Sequence changes in a minibinder directed at a phage family protein

The target was a phage family protein with the sequence: MTDQSIEQEIQAKGKTAARVTPADIEAAIAAEHYFTADEGVVGKFANRLAAEGLGTYPGDLPKRNQQLSLLTFCVLVLRNGFTVTGESACASPENFDAEIGRKIARQNAVNKIWPLMGYELRSKLAAQDDREEHHG

The starting minibinder had the sequence: SEEEKRKEEAKNTLEFLSIVKSTIETTIEDGVKNGDVDIEYISQLLKVYGKLTEIYIEKYILS

Folding the sequences together gives this model.
């Protein structure tokens, strides 16, 4: 059962008091970044060379590990600056697909947002209840 | 042996160059798709690629 399918059932049953929705999740995301693990290794090496000067050869280069090309990361930056990550690992090179890997990694990152925003909503509602109780 | 070590180093350097090249390609592709091309980072990767190519030629081809 997908998030969209559950949302349709909620609407059909009229259970729409304050809650986190799929639209709230998407609105909370400010940026998305994708890379495979071996791209991360390249980025680290490139930054090291930039810091030490491009005329310097740093000695031992990272050894290639094919498994790093099969591991996809997604980093979501939320509008409040918080970050969550999701990963997708392909067992075999034959099954690797960059687009599918990115989609799975993104879904895994989104899955981490749901409880965070649920807790935030509960805190907001508790603060509202406190203010309303003090209102004469 | 020294010759075996030199061959292994040359192979590792070429494999790393291949990863750098692939990273440049995906970085450009992502930037175009997202409308946000990080030219500074791409330029940094290109400089790394050129320098490592230069080192490879000097160390393993010409020497």
């Amino acid at each position: 059962m997908t998030d969209q399918s559950i949302e349709q059932e909620i609407q059909a049953k009229g259970k729409t008091a304050a809650r986190v929705t799929p639209a709230d999740i998407e609105a909370a995301i400010a940026a998305e970044h994708y890379f495979t693990a071996d791209e991360g290794v390249v980025g680290k090496f490139a930054n090291r060379l930039a810091a030490e000067g491009l005329g310097t050869y740093p000695g031992d280069l990272p050894k290639r590990n094919q498994q790093l090309s099969l591991l996809t990361f997604c980093v979501l930056v939320l509008r409040n600056g918080f970050t969550v990550t999701g990963e997708s690992a392909c067992a075999s090179p034959e099954n690797f697909d960059a687009e599918i890997g990115r989609k799975i990694a993104r879904q895994n990152a989104v899955n981490k947002i749901w409880p965070l925003m649920g807790y935030e909503l509960r805190s907001k509602l508790a603060a509202q209840d406190d203010r309303e109780e003090h209102h004469g | 042996s020294e010759e075996e070590k030199r061959k292994e180093e040359a192979k590792n350097t070429l494999e790393f160059l291949s990863i750098v090249k692939s990273t440049i390609e995906t970085t450009i592709e992502d930037g175009v798709k997202n409308g946000d091309v990080d030219i500074e980072y791409i330029s940094q990767l290109l400089k790394v690629y050129g320098k490592l190519t230069e080192i490879y030629i000097e160390k393993y081809i010409l020497s």

All structures and changes in binding described here were predicted by computation, and none was measured in the laboratory.

(1) Should D30L be adopted in helix 1 of the binder, the prediction ran, the target would be held far more weakly. D30 had formed a salt bridge with target R102, and with leucine the binder could not be placed reliably. The loss of a charged group able to accept hydrogen bonds was a plausible cause. The starting design remained the template, the best design so far, on which each variant was built.

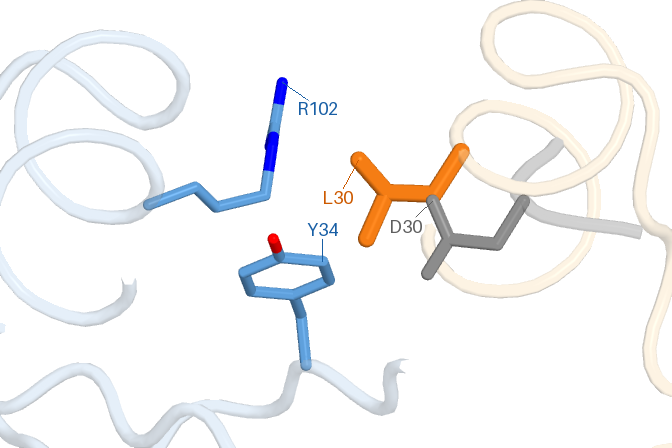
D30L beside target Y34 and R102, with the old side chain in gray, the new one in orange and target residues in blue. Dashes in these pictures mark polar contacts in a single prediction; the discussion ignores those that don't recur across predictions.

(2) With I19T in helix 1 and Q44K in helix 2, predicted binding went up relative to the template. Threonine kept isoleucine's contacts with target D38 and V42 and exchanged target R64 for E39. Lysine still lay against target A50 but lacked glutamine's hydrogen bond to target N47. A small hydroxyl-bearing residue may have suited the acidic patch, although neither change was tested alone. Both were carried forward.

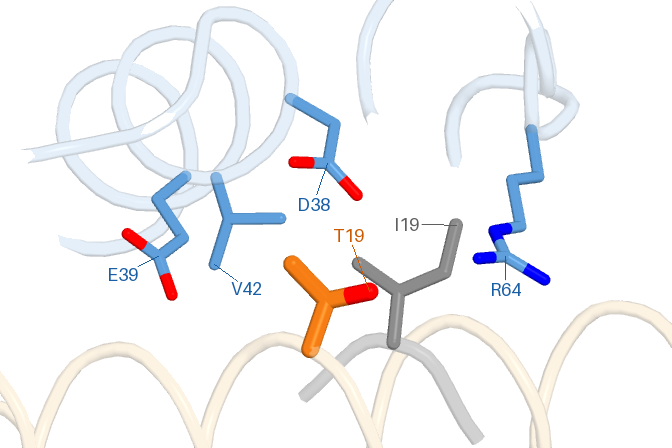
I19T with target D38, E39, V42 and R64.

(3) T23L, in helix 1, seemed to enhance the modelled affinity. Threonine had rested against target E39, whereas leucine only grazed target E39 and G43, and binder K33 gained a contact with target E32. So light a touch did not readily explain the gain. Leucine favors a helical backbone more than threonine does, which may have contributed. The change entered the template.

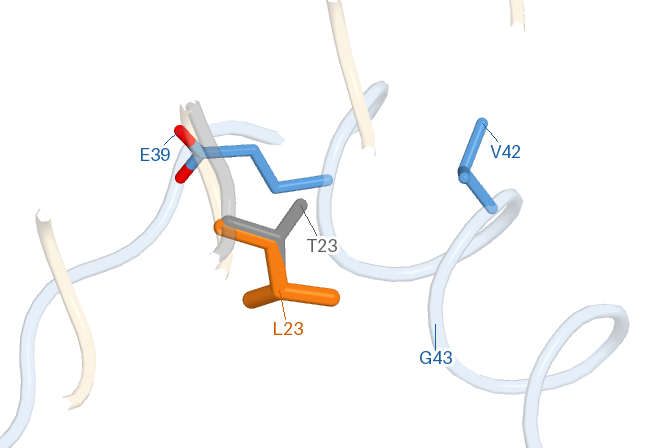
T23L near target E39, V42 and G43.

(4) Were N34S adopted in helix 1, the target was expected to be held much less tightly. Asparagine had lain against target A31 and E32 and hydrogen-bonded to the E32 backbone. Serine, probably too short to reach this strand, made no lasting contact. Binder D30 also lost its hold on target H33 and Y34, as did binder K33 on target E32. The template kept N34.

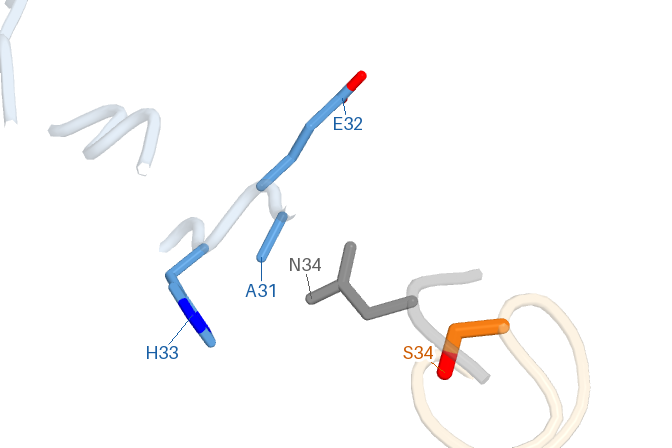
N34S alongside target A31, E32 and H33.

(5) L23K on the binder sent predicted binding far below that of the template. Leucine's light contacts with target E39 and G43 gave way to equally light ones with F35 and E39, and lysine formed no salt bridge there. Polar contacts appeared elsewhere, but binder K44 and I55 parted from target A50 and Y57, respectively. The added charge may have shifted the way the binder sat. L23 was retained.

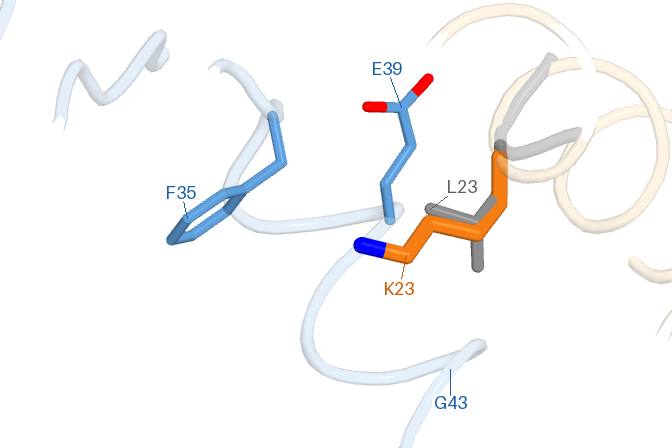
L23K with target F35, E39 and G43.

(6) T26L, in helix 1, appeared to diminish the computed affinity sharply. Threonine had brushed target Y34, E39 and R102, while leucine found no stable partner. Binder L23 and Y41 gained contacts, but binder T19, S22 and D30 lost interactions with target D38, E39 and H33, respectively. A larger, nonpolar residue perhaps fitted poorly in this polar stretch and disturbed its neighbors. The change was set aside.

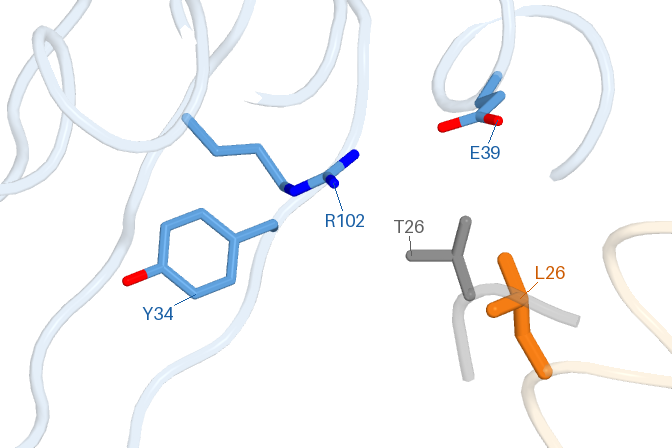
T26L among target Y34, E39 and R102.

(7) Should L23N in helix 1 and V48L in helix 2 be adopted together, the predicted hold on the target would be far weaker. Where leucine had made only glancing contact, N23 met target E39 and V42 and hydrogen-bonded to the E39 backbone. Binder position 48 moved from target A46 and A50 to F45, A46 and L49, while binder T13 and K33 lost contacts. The richer local packing did not explain the decline, and neither change could be singled out. Both were dropped.

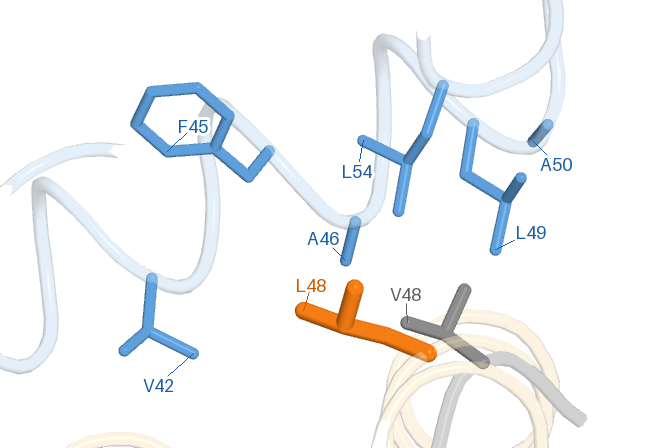
V48L with target V42, F45, A46, L49, A50 and L54.

(8) With N34M in helix 1 and K44H in helix 2, computed binding fell steeply against the template. N34 had engaged target A31 and E32, and K44 target N47 and A50, but the variant gave no dependable arrangement of the complex. Methionine could not be expected to reproduce asparagine's hydrogen bond, which would fit the result for N34S, although the histidine may also have contributed. The template was unchanged.

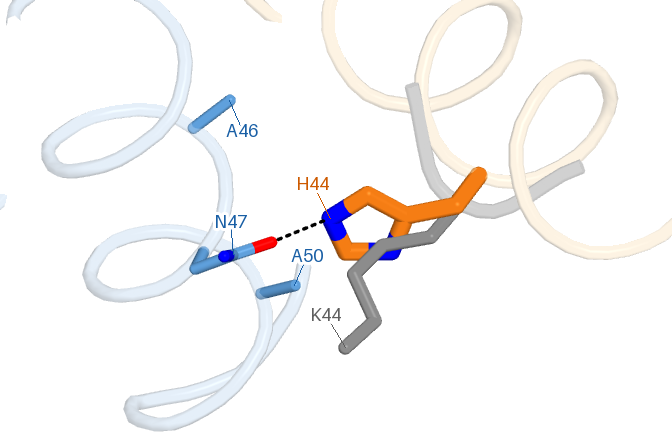
K44H beside target A46, N47 and A50.

(9) I55S, in helix 2, seemed to leave the predicted affinity essentially intact. Serine touched target Y57 as isoleucine had, and binder K33 formed a salt bridge with target E32. A large hydrophobic side chain was apparently not required at this end of the interface. With no clear gain, the template kept I55.

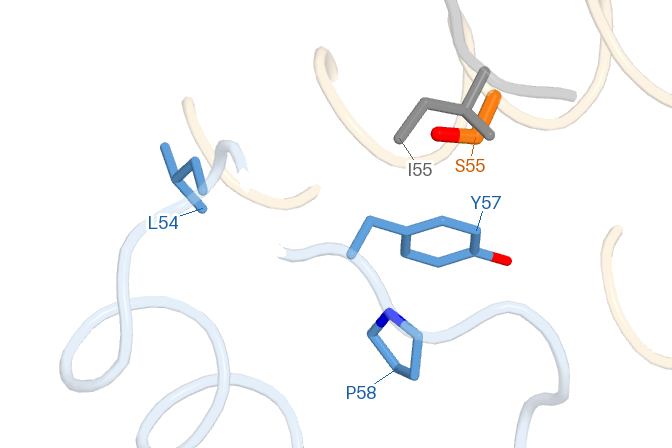
I55S near target L54, Y57 and P58.

(10) Were Y41A adopted in helix 2, the target was predicted to be held more weakly. Tyrosine had just reached target G43 and N47, whereas alanine made no persistent contact. New interactions of binder L23 with target V42 and of binder K33 with target E32 did not compensate. The ring may have covered the edge of the interface or supported the binder's own fold, and it was retained.

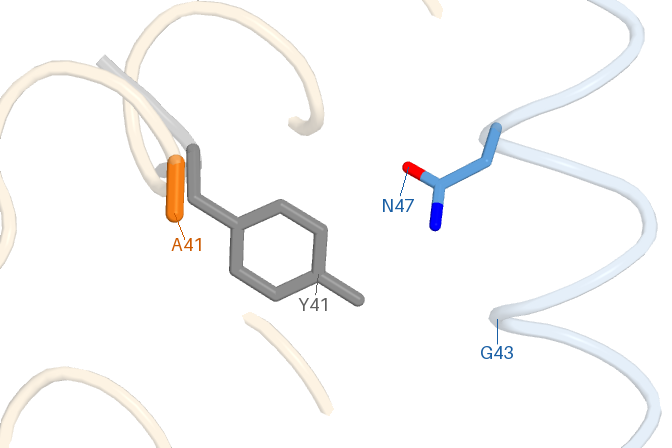
Y41A with target G43 and N47.

(11) K33Y on the binder's first helix brought modelled binding down relative to the template. Both side chains lay against target E32, so packing alone did not account for the difference. Lysine could, however, complement the glutamate's charge, as its salt bridge in several other variants suggested, and tyrosine could not. K33 stayed in place.

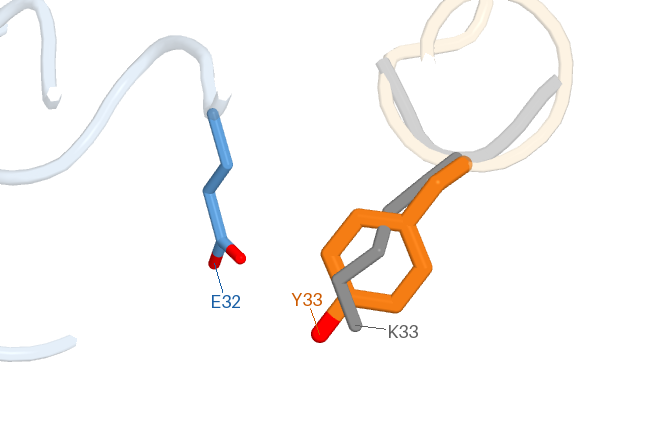
K33Y next to target E32.

(12) D30F appeared to diminish the predicted affinity. In this template, binder D30 touched target H33 and hydrogen-bonded to the backbone of target Y34. Phenylalanine instead leaned on target Y34 and R102, without that bond. Together with D30L, this suggested that nonpolar packing was a poor substitute for the carboxylate's polar interactions. The change was not carried forward.

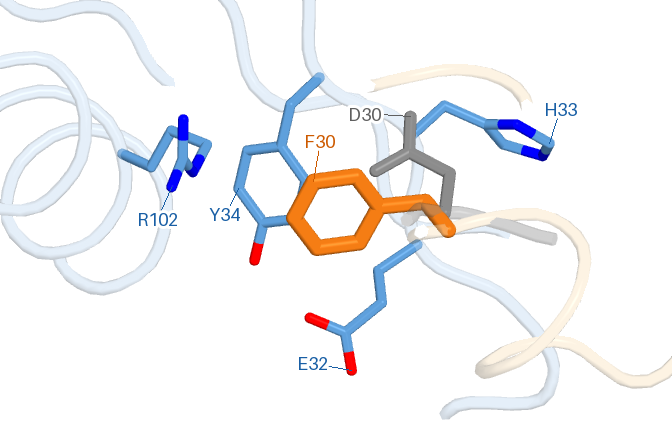
D30F with target E32, H33, Y34 and R102.

(13) Should T13M in helix 1 and K44I in helix 2 be adopted, the target would be expected to be held about as tightly. Methionine met target L61 just as threonine had. Isoleucine skimmed target A46, N47 and A50, where lysine had sat more firmly on N47 and A50, and binder V48 lost its contact with target A50. Either both changes were tolerated or their effects offset each other. Neither was kept.

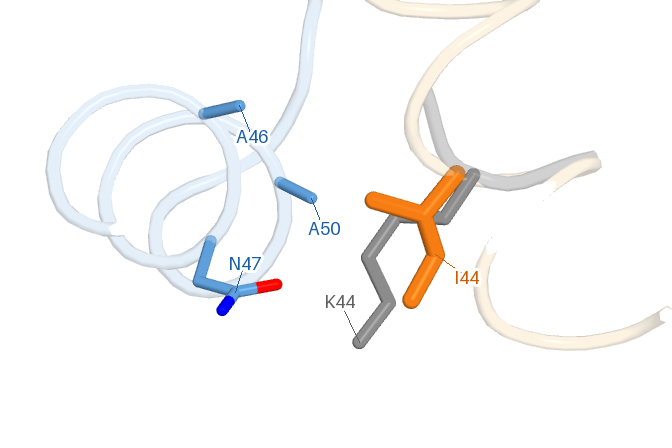
K44I alongside target A46, N47 and A50.

(14) With N34H in helix 1 and L52D in helix 2, predicted binding dropped far below that of the template. Histidine preserved the contact with target A31 and the bond to the E32 backbone but no longer packed against E32. Aspartate traded leucine's faint contacts with target L54 and L61 for G55 and T56, hydrogen-bonding to the latter. Binder N12 meanwhile lost its bonds to the backbone of target P62 and R64, and binder F16 left P62. A charge beside this largely nonpolar loop may have disturbed it, but the two changes were not separated. The template stood.

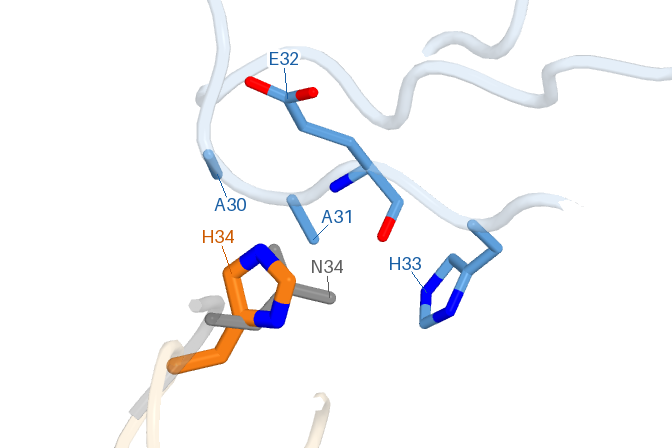
N34H beside target A30, A31, E32 and H33.

(15) V20L, in helix 1, seemed to enhance the computed affinity. Valine had scarcely reached target V42, whereas leucine settled against it. The longer side chain probably closed a gap at this hydrophobic spot, outweighing the lost contact between binder K33 and target E32. This variant became the template.

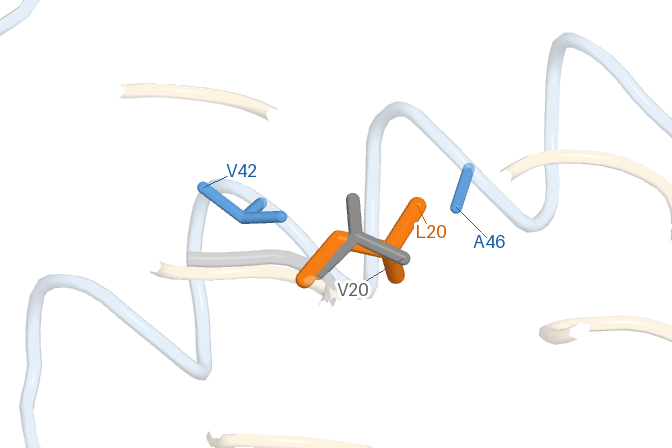
V20L with target V42 and A46.

(16) Were F16S adopted in helix 1, the modelled hold on the target would be weaker. The phenylalanine ring had nestled among target V42, F45, L61, P62 and R64, bridging a helix and a loop. Serine lost F45 and only grazed the others, presumably leaving this mostly hydrophobic recess unfilled. F16 was retained.

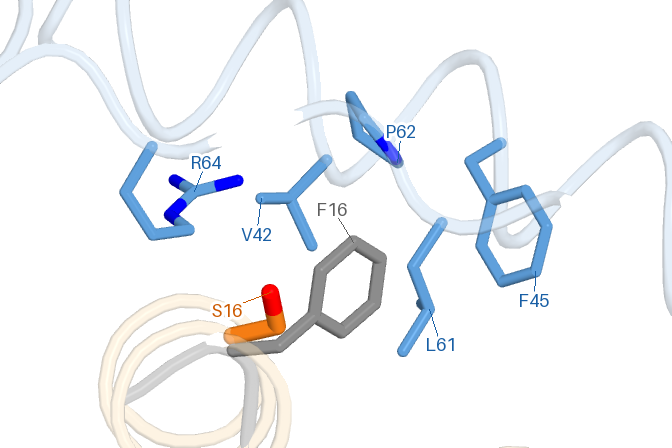
F16S among target V42, F45, L61, P62 and R64.

The best design overall was variant 15, which carried I19T, V20L, T23L and Q44K. Its interface was modelled with confidence, and it was predicted to bind far better than the starting design.

Its sequence was: SEEEKRKEEAKNTLEFLSTLKSLIETTIEDGVKNGDVDIEYISKLLKVYGKLTEIYIEKYILS

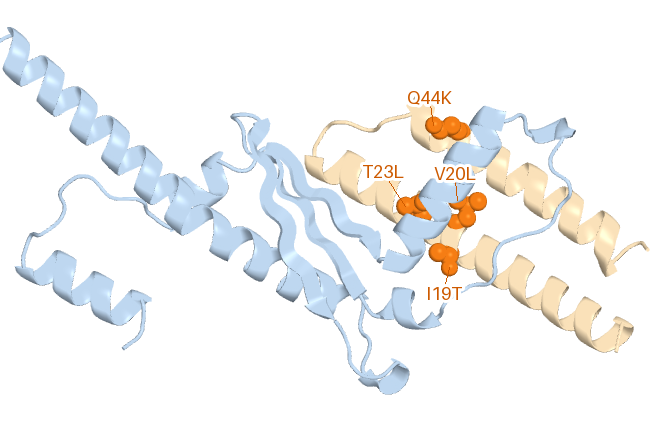
The whole final complex, with the target in pale blue, the binder in pale orange and side chains that differ from the start as orange spheres.

Taken together, the predictions favored a binder whose first helix joined a hydrophobic anchor to a run of polar contacts. The anchor called for a large nonpolar residue such as phenylalanine at binder position 16, between target V42, F45 and L61, and for leucine at 20 to reach target V42. Small hydroxyl-bearing residues at binder positions 19 and 22 hydrogen-bonded to target D38 and E39 in the final model, although their separate contributions were untested. Leucine was preferred at 23 and threonine at 26. Along the target strand from A31 to Y34, the favored binder residues were aspartate at 30 and asparagine at 34, both bonding to the backbone, with lysine at 33 opposite target E32.

On the second helix, binder positions 44, 48, 51, 52 and 55 covered target A46, A50, L54 and Y57. Here the predictions tolerated serine at 55 and preferred tyrosine to alanine at 41. They disfavored nonpolar replacements at binder positions 26 and 30, lysine at 23, tyrosine at 33 and shortened side chains at 16 and 34. Aspartate at 52 and leucine at 48 remained suspect, since each appeared only in a pair of changes that fared poorly.